Some protein surfaces offer a binder one big greasy pocket. This one does not. It is a patchwork of strand and loop, with acidic and basic side chains close together, small hydrophobic spots between them, and stretches of backbone open to hydrogen bonding. A binder has to match charge with charge and polar with polar, while finding enough flat surface to rest its larger side chains on.

The target is a YugN-like family protein from Thermobacillus. The binder is an antibody Fv, with a heavy chain (HC) and a light chain (LC), each numbered sequentially from its first residue. Every structure and every binding effect here is computed, not measured.

Target sequence: MIIEQSGLNGMTSDLAHLDESAEKLGFVRWQWEYNRATYDLKLEDRSNGDEYFLRISTRAVEGKLESPDAILSIESVYIGKATFPHGLDYESPIPEPILNTAKQRLNELKTLLS

Starting binder: VH: QVQLVQSGAEVKKTGSSVKVSCKASGYNFTANAMHWVRQAPGQALEWMGHFVPSSDEPKYNDKFKGRVTLTVDRSMSTAYMELSSLRSEDTAMYYCKTIRNLLSYWGQGTMVTVSS VL: DIVMTQSPDSLAVSLGERATINCKSSQSLSYDDDDIYYVTWYQQKPGQPPKLLIYWHSNRASGVPDRFSGSGSGTDFTLTISSLQAEDVAVYYCQNSYDSPYTFGQGTKVEIK

Backbone model:
């Protein structure tokens, strides 16, 4: 599920500030290229143990992600249900409590980057 | 409504120093690096360096051989560029700039004139 | 340091005609992602600070007219003004956004013929 109305798309931050802000909200960054990173937040449905990941995709506008001064732009925000062994299902419905928590975290991040 | 307002024009003698301020408003000052760019009259733009407020770290263009010092005052949302050992070649317009939401915002510029 | 070399240094174009500005980098300005090159274009009118036109070599900044386009790959990049308007008289700069120092080209002055 793509969260198109997050208010985050196109926002920019230097890497140091984005890492600090995202970490405060429980996101974990991972990086597989010098110019792209994702920030993942795990959300658990306590009623059945299902796991969901809120994922924020970013790309450098300036510089390299090995430096804290790289400038990142947020490209997209999406949420998916974790599948065995290591996949994400973007088509399954997201429980309302999970979606509400995700939107709350996104609003908090938007405030820190505003 | 992002706004960068720089300090006024300066006239300096060779060998002295100048400190230019850049007051930011309308955004989270700590979220974005502040860049400094200069332009001698009739010449190209020249990147001097930037300061990353979140990590409290500057990065400099080595061309200036340690004559540039970049600092910030987070409580005042203000960036500073100090250039020491001034030469006549340092006569230029000095700009602060930041990038926010895929747009570039520039201060109005500070003219620094260096004469003997 | 990455060197950005623009051509021509100046260009005279009739109103409504195409203006083409070239920028060459001393090295590739992309990562292993073939779709994005880290070249930025600015417009500067007399007595004003520069204005962002293009980022990621081909993406127009918000509020930039459609007549402005960026293209290129490898080390060769182009800014095109498809139909020159009177308000487009300015100096245009390319900039390396790949790695510090974030160097500029020497500029290209565009005038009405």
């Amino acid at each position: 599920m793509i969260i198109e109305q997050s208010g985050l798309n196109g926002m920019t931050s230097d890497l140091a500030h984005l890492d600090e802000s995202a970490e405060k909200l429980g996101f974990v960054r991972w990086q597989w290229e010098y110019n792209r990173a994702t920030y993942d937040l795990k959300l658990e449905d306590r009623s059945n143990g299902d796991e969901y990941f809120l994922r924020i995709s970013t790309r450098a506008v300036e510089g390299k992600l090995e430096s804290p001064d790289a400038i990142l732009s947020i490209e997209s925000v999406y949420i998916g249900k974790a599948t065995f062994p290591h996949g994400l299902d973007y088509e399954s419905p997201i429980p309302e409590p999970i979606l509400n928590t995700a939107k709350q975290r996104l609003n908090e991040l938007k405030t820190l980057l505003s | 409504q992002v706004q960068l307002v720089q300090s006024g024009a300066e006239v300096k003698k060779t060998g002295s120093s100048v400190k230019v301020s850049c007051k930011a408003s309308g955004y989270n000052f700590t979220a974005n690096a502040m860049h400094w760019v200069r332009q001698a009259p009739g010449q190209a733009l020249e990147w001097m360096g930037h300061f990353v407020p979140s990590s409290d770290e500057p990065k400099y263009n080595d061309k200036f051989k340690g004559r540039v010092t970049l600092t910030v005052d987070r409580s005042m949302s203000t960036a500073y560029m100090e250039l020491s050992s001034l030469r006549s070649e340092d006569t230029a317009m000095y700009y602060c700039k930041t990038i926010r939401n895929l747009l570039s915002y520039w201060g109005q510029g500070t003219m620094v004139t260096v004469s003997s | 340091d990455i060197v950005m070399t623009q051509s021509p240094d100046s260009l005279a174009v009739s109103l409504g005609e195409r203006a083409t500005i070239n920028c060459k980098s001393s090295q590739s300005l992309s990562y292993d992602d073939d779709d994005i090159y880290y070249v930025t274009w600015y417009q500067q009118k007399p007595g004003q600070p520069p204005k962002l036109l293009i980022y990621w070599h081909s993406n127009r900044a918000s509020g930039v007219p459609d007549r402005f386009s960026g293209s290129g790959s490898g080390t060769d990049f182009t800014l095109t003004i498809s139909s020159l308007q009177a308000e487009d008289v300015a100096v245009y700069y390319c900039q390396n956004s790949y790695d510090s120092p974030y160097t500029f080209g020497q500029g290209t002055k565009v005038e009405i013929k």

On the target, the acids include D14, E33, E62 and D69, and the bases include H17, R36, R59 and K64. A60, V61 and I71 supply hydrophobic surface. Each round mutates the incumbent, the best-ranked design so far, and a design that ranks higher replaces it.

## Round 1: LC Y31R/Y102H

Two light-chain tyrosines change, Y31 to arginine and Y102 to histidine. The double mutant ranks far lower than the starting design, which stays the incumbent. In the start, LC Y31 lies against the target's Y34, N35 and K64 and hydrogen-bonds to the backbone of G63, while LC Y102 rests on E62 and G63. The mutant's modelled placement is too uncertain to compare contacts. One plausible problem is that R31 brings a positive charge towards the basic K64, but the round cannot separate the two mutations.

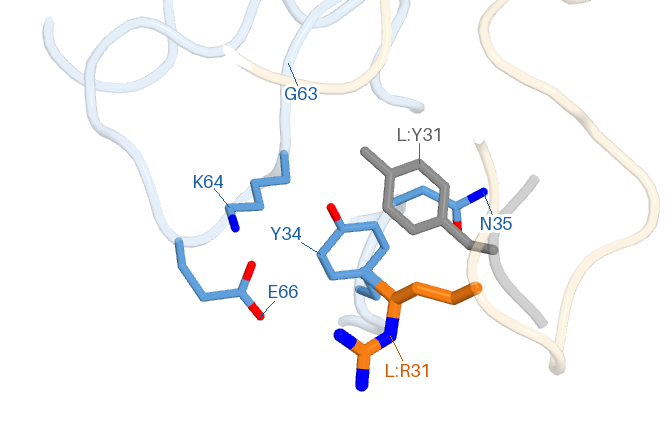
LC Y31R, with the old side chain in gray, the new one in orange and the target's Y34, N35, G63, K64 and E66 in blue. Each close-up shows one of several predicted models, with close polar atoms joined by dashes; some don't hold up in repeat predictions, and the text doesn't count them.

## Round 2: HC V52A/R100V with LC Y31F

This round trims HC V52 to alanine, swaps HC R100 for valine and removes the hydroxyl from LC Y31. The trio comes out ahead in the prediction and becomes the incumbent. LC F31 loses the hydrogen bond to G63 but still lies against the target's Y34, N35 and K64, probably because the aromatic ring is kept. HC A52 gives up contact with D14 and keeps D69. HC residue 100 touches the target only lightly before and after. Several hydrogen bonds elsewhere are lost and others appear around HC N28, so the contacts do not show which mutation helps.

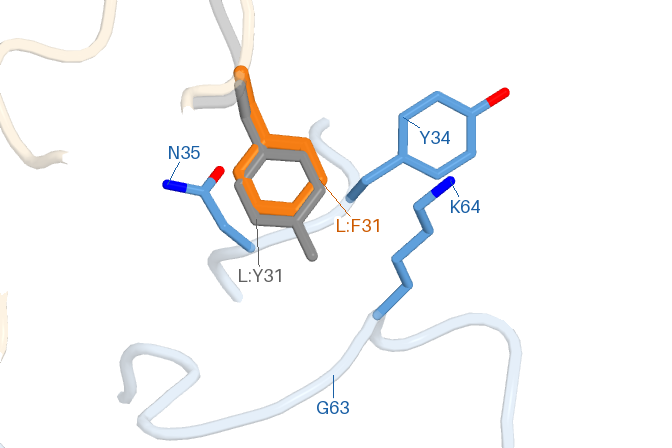
LC Y31F beside the target's Y34, N35, G63 and K64.

## Round 3: HC A31L/N32L with LC S97K

Two neighbouring heavy-chain residues become leucine, and LC S97 becomes lysine. Predicted binding is far weaker, and the incumbent stays. Yet the new side chains gain contacts: HC L31 keeps its backbone hydrogen bond with the target's D14 and reaches L113 and S114, HC L32 settles on T12 and S13, and LC K97 forms a salt bridge with E62. The losses are nearby, where HC N28 gives up its hydrogen bond to the backbone of L112 and its contact with L113. Bulky leucines may crowd that asparagine, though the round does not isolate them from S97K.

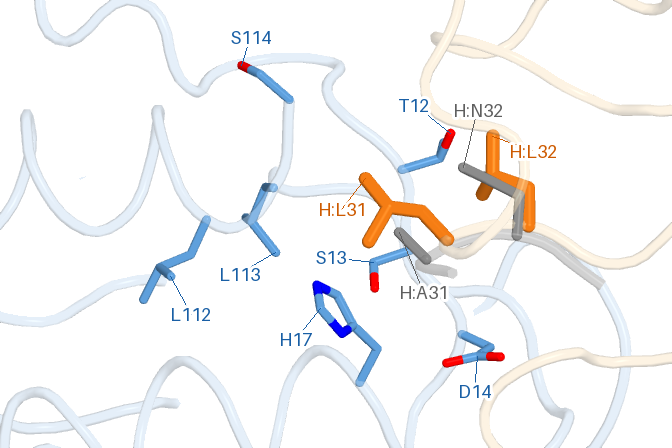
HC A31L and N32L near the target's T12, S13, D14, H17, L112, L113 and S114.

## Round 4: HC A33P with LC F31D

HC A33 becomes proline, and LC F31, inherited from round 2, becomes aspartate. The pair ranks higher and is carried forward. HC P33 now rests on the target's D14 and I71, where alanine made little contact. LC D31 touches only Y34, a smaller footprint than phenylalanine had. An acid is nonetheless a reasonable neighbour for the basic K64, which may offset the lost surface. How much each mutation contributes is unknown.

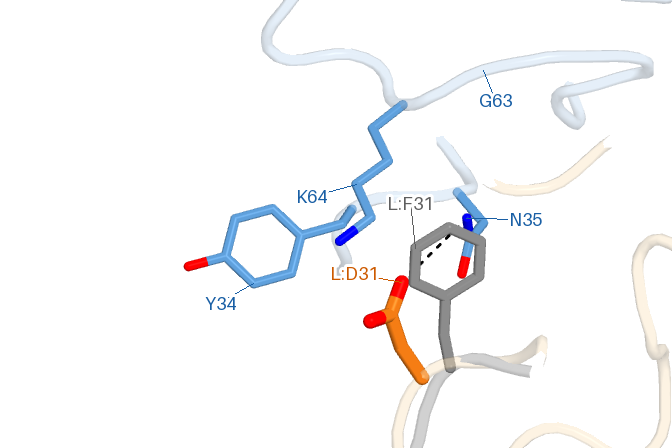
LC F31D beside the target's Y34, N35, G63 and K64.

## Round 5: HC N28T/L102I with LC D99G

Here HC N28 becomes threonine, HC L102 becomes isoleucine and LC D99 becomes glycine. The combination is predicted to be harmful, so the incumbent holds. HC T28 still hydrogen-bonds to the target's backbone, at L113 and S114 instead of L112 and S114. HC I102 keeps S73 but loses G10. LC D99 had rested against K64, and glycine, with no side chain, leaves that contact empty. That loss of an acid beside a lysine is a likely contributor, but not a proven one.

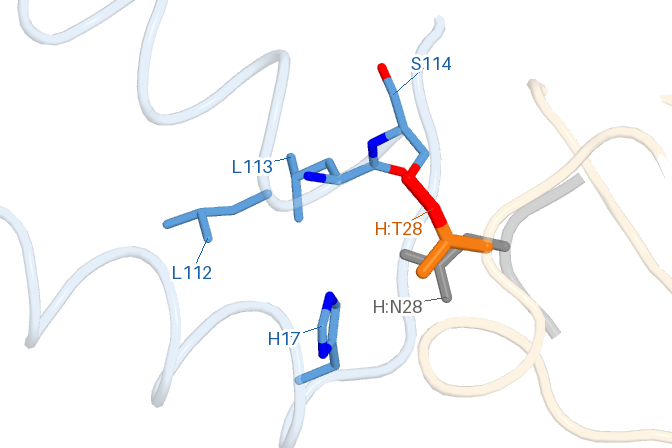
HC N28T near the target's H17, L112, L113 and S114.

## Round 6: HC N32H/S55T

Both mutations fall in the heavy chain: N32 to histidine and S55 to threonine. Together they are predicted to be helpful, and the design becomes the incumbent. Where HC N32 only grazed the target's T12, H32 rests on it and hydrogen-bonds to both its side chain and its backbone. HC T55 picks up contact with P68, which serine lacked. A larger polar side chain appears to suit the polar T12, though S55T may share the credit.

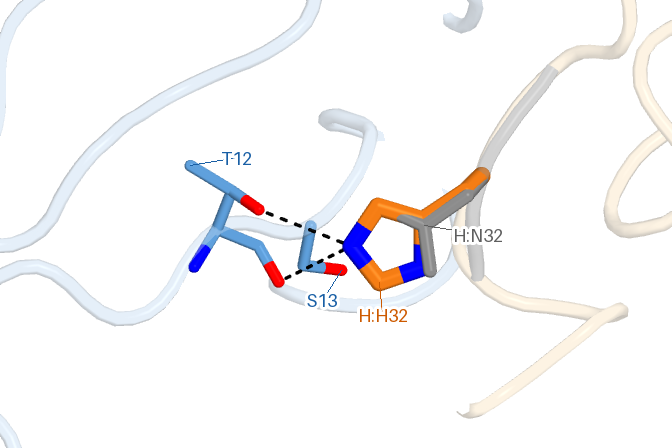
HC N32H beside the target's T12 and S13.

## Round 7: LC D31W/S97Y

Two light-chain positions take on large aromatics, tryptophan at 31 and tyrosine at 97. The result comes out behind in the prediction, and the incumbent stays. LC W31 spreads over the target's Y34, N35 and K64, but the salt bridge between D31 and K64 is gone. LC Y97 keeps the backbone hydrogen bond with G63 and loses contact with E62. A separate salt bridge, from HC K97 to E62, also disappears. The extra aromatic surface probably does not repay the lost charge pairing.

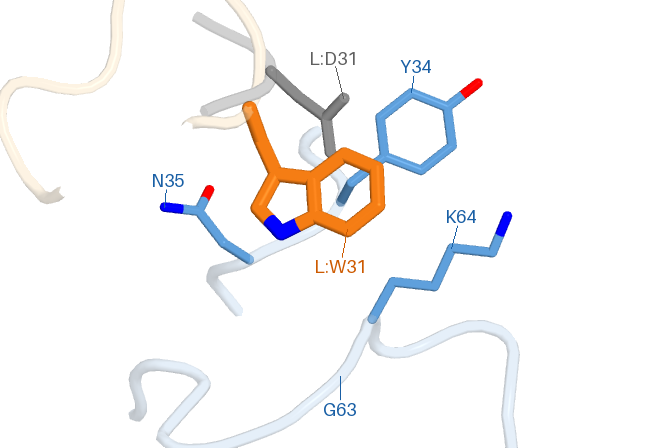
LC D31W with the target's Y34, N35, G63 and K64.

## Round 8: HC I99N with LC Y38W

HC I99 becomes asparagine and LC Y38 becomes tryptophan. The prediction puts this design level with the incumbent, which is kept. HC I99 rests on the target's V61, E62 and I71, whereas N99 makes a hydrogen bond to E62 instead. LC W38 covers N35, R59, A60 and V61 and hydrogen-bonds to the backbone of A60, but gives up the hydrogen bond to R59. Gains and losses, including two salt bridges lost elsewhere, seem to balance.

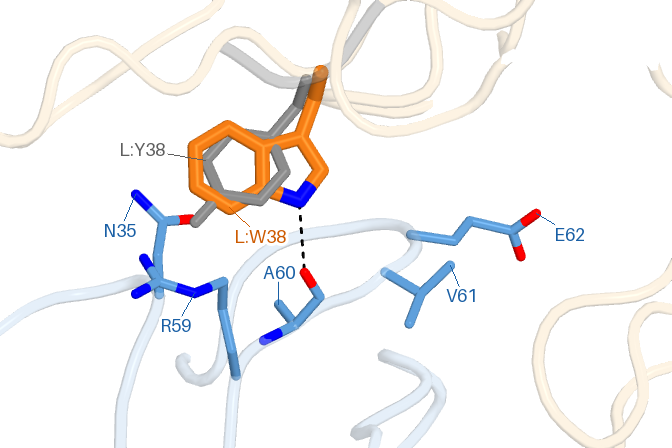
LC Y38W among the target's N35, R59, A60, V61 and E62.

## Round 9: LC I36N/Y38L

LC I36 turns polar as asparagine, while LC Y38 loses its aromatic ring as leucine. The pair is predicted to be harmless, with no real change in rank, and is not carried forward. LC N36 swaps contact with the target's R59 for a hydrogen bond to it. LC L38 lets go of N35 and R59 and rests on A60, V61 and E62. This stretch offers both polar and hydrophobic partners, which may be why either kind of side chain is tolerated.

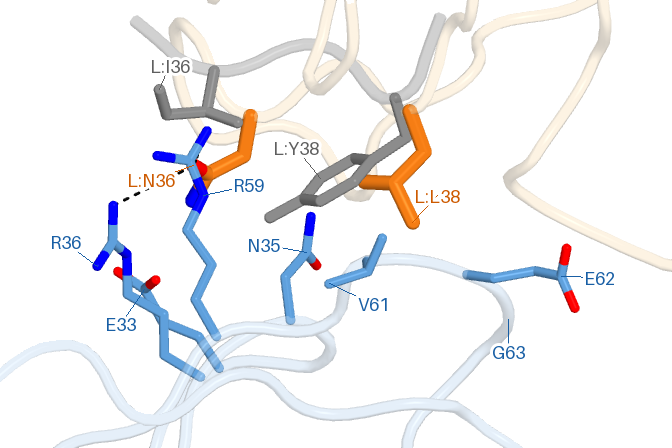
LC I36N and Y38L near the target's E33, N35, R36, R59, V61, E62 and G63.

## Round 10: HC A31T with LC W56L/Y102S

Three residues change: HC A31 to threonine, LC W56 to leucine and LC Y102 to serine. Predicted binding is far weaker, and the incumbent stays. LC W56 lies across the target's R59, V61 and S73 and hydrogen-bonds to the backbone of A60, while leucine keeps only V61. LC S102 no longer holds on to E62 and G63. HC T31 keeps its backbone hydrogen bond with D14 but loses S13. The loss of two large aromatic side chains is the likeliest cause, although A31T cannot be cleared.

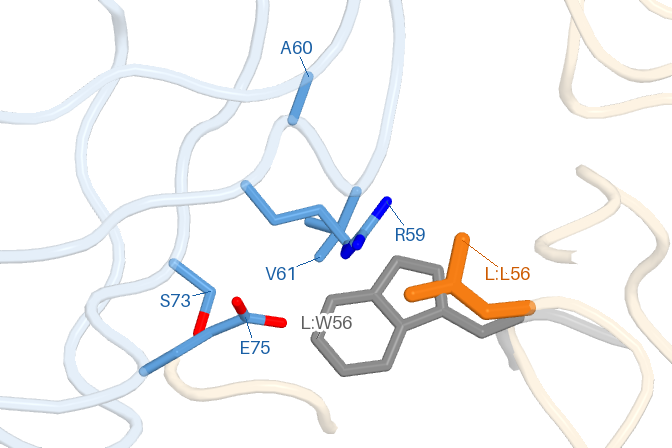
LC W56L near the target's R59, A60, V61, S73 and E75.

## Round 11: HC N28D/A31L/H50N

All three mutations are in the heavy chain: N28 to aspartate, A31 to leucine and H50 to asparagine. This design also ranks far lower, leaving the incumbent in place. HC N28 hydrogen-bonds to the target's backbone at L112, L113 and S114, and D28 loses all of that. HC L31 gains L113, while N50 keeps the hydrogen bond to D69 with less surface contact. HC H32 loses its hydrogen bonds to T12 as well. Replacing a neutral amide with a negative charge at 28 is a probable cause, but leucine at 31 is also suspect.

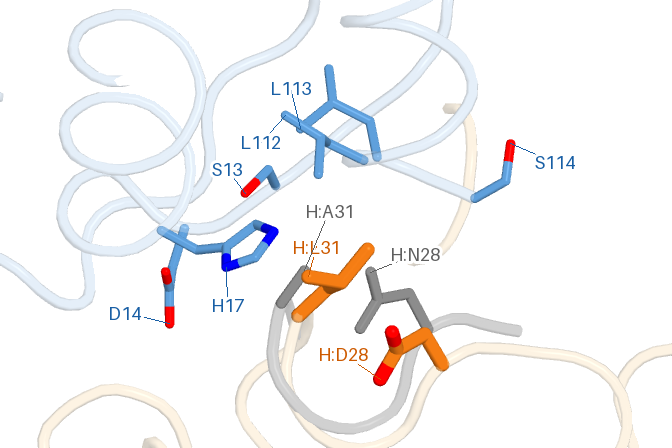
HC N28D and A31L near the target's S13, D14, H17, L112, L113 and S114.

## Round 12: HC K97Y with LC Y102D

HC K97 becomes tyrosine, and LC Y102 becomes aspartate. The pair comes out far behind in the prediction, and the incumbent remains. Both changes meet at the target's E62. HC K97 forms a salt bridge with it that Y97 cannot replace, and LC D102 sets a second negative charge beside it where tyrosine had rested on E62 and G63. Charge repulsion is a natural explanation, with the two effects left unseparated.

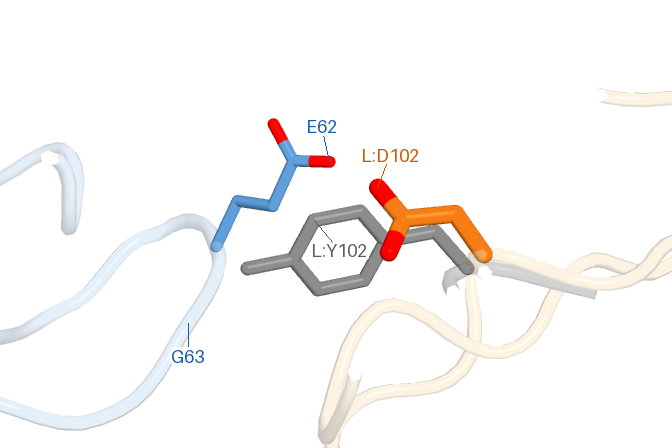
LC Y102D beside the target's E62 and G63.

## Round 13: LC Y38F/Y98L

Two light-chain tyrosines lose their hydroxyls, Y38 becoming phenylalanine and Y98 becoming leucine. The design ranks about equal to the incumbent, which is retained. LC F38 gives up the hydrogen bond to the target's R59 but keeps N35 and A60 and adds V61. LC L98 loses a hydrogen bond to K64 yet still rests on it. The remaining hydrophobic contact may make up for the missing polar ones.

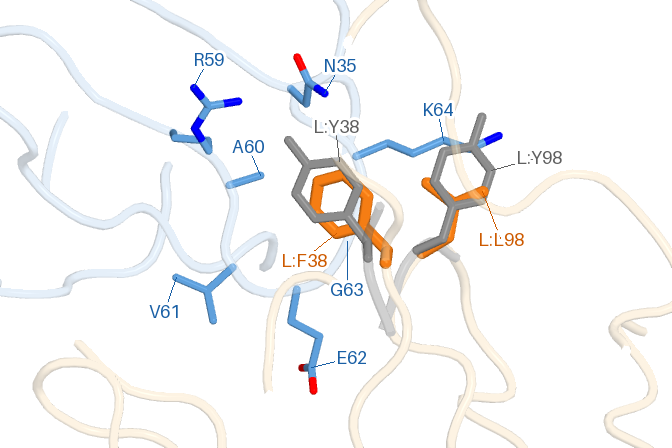
LC Y38F and Y98L near the target's N35, R59, A60, V61, E62, G63 and K64.

## Round 14: HC H32T with LC Y98Q

HC H32 becomes threonine and LC Y98 becomes glutamine. Predicted binding is essentially unchanged, so the incumbent is not replaced. HC T32 loses the hydrogen bonds to the target's T12 and only brushes D14 and I71. LC Q98 stays against K64 without the hydrogen bond. HC L102 gains contact with T12, which may partly compensate, but the contacts do not fully explain the even result.

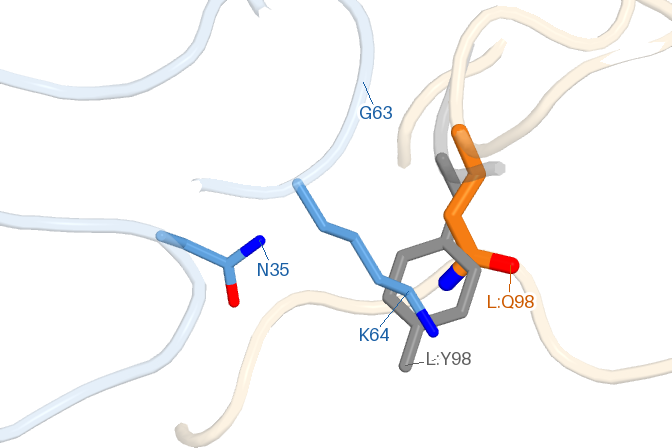
LC Y98Q beside the target's N35, G63 and K64.

## The final design

The best-ranked design is the one from round 6. It carries HC N32H/A33P/V52A/S55T/R100V and LC Y31D, and it ranks far above the start in the prediction.

Final binder: VH: QVQLVQSGAEVKKTGSSVKVSCKASGYNFTAHPMHWVRQAPGQALEWMGHFAPSTDEPKYNDKFKGRVTLTVDRSMSTAYMELSSLRSEDTAMYYCKTIVNLLSYWGQGTMVTVSS VL: DIVMTQSPDSLAVSLGERATINCKSSQSLSDDDDDIYYVTWYQQKPGQPPKLLIYWHSNRASGVPDRFSGSGSGTDFTLTISSLQAEDVAVYYCQNSYDSPYTFGQGTKVEIK

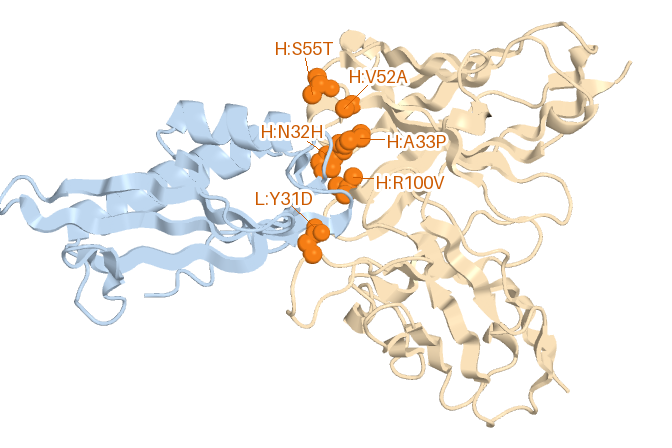
The whole final complex, target in pale blue and binder in pale orange, with the side chains that differ from the start as orange spheres.

## What this target wants from a binder

The predictions favor a binder that matches the target's charges and keeps a few key side chains in place. Around the target's E62, they favor a lysine at HC 97 and a tyrosine at LC 102. Histidine, serine and aspartate at LC 102 all fall far behind, though always alongside other mutations. Near K64, an acid at LC 31 looks best: arginine and tryptophan there both sit in losing designs, while phenylalanine is a workable step on the way. LC D99 may help at the same lysine.

At the edge formed by L112, L113 and S114, asparagine at HC 28 suits the exposed backbone, and both threonine and aspartate appear in designs that lose ground. Its neighbour HC 31 seems to want to stay small, since leucine and threonine there appear only in designs that rank far lower. LC W56 probably earns its place through its broad contact with R59, V61 and S73. HC H50 and K59 both engage D69, but no round tests either alone.

Other positions are more forgiving. LC 38 accepts tryptophan, leucine or phenylalanine, and LC 98 accepts leucine or glutamine, with little predicted change. Histidine at HC 32 arrives in a winning pair, yet threonine does about as well. The things to avoid are positive charge near K64, extra negative charge near E62, and bulk at HC 31. Most of these mutations were modelled in combination, so single mutations would be the fairest next test.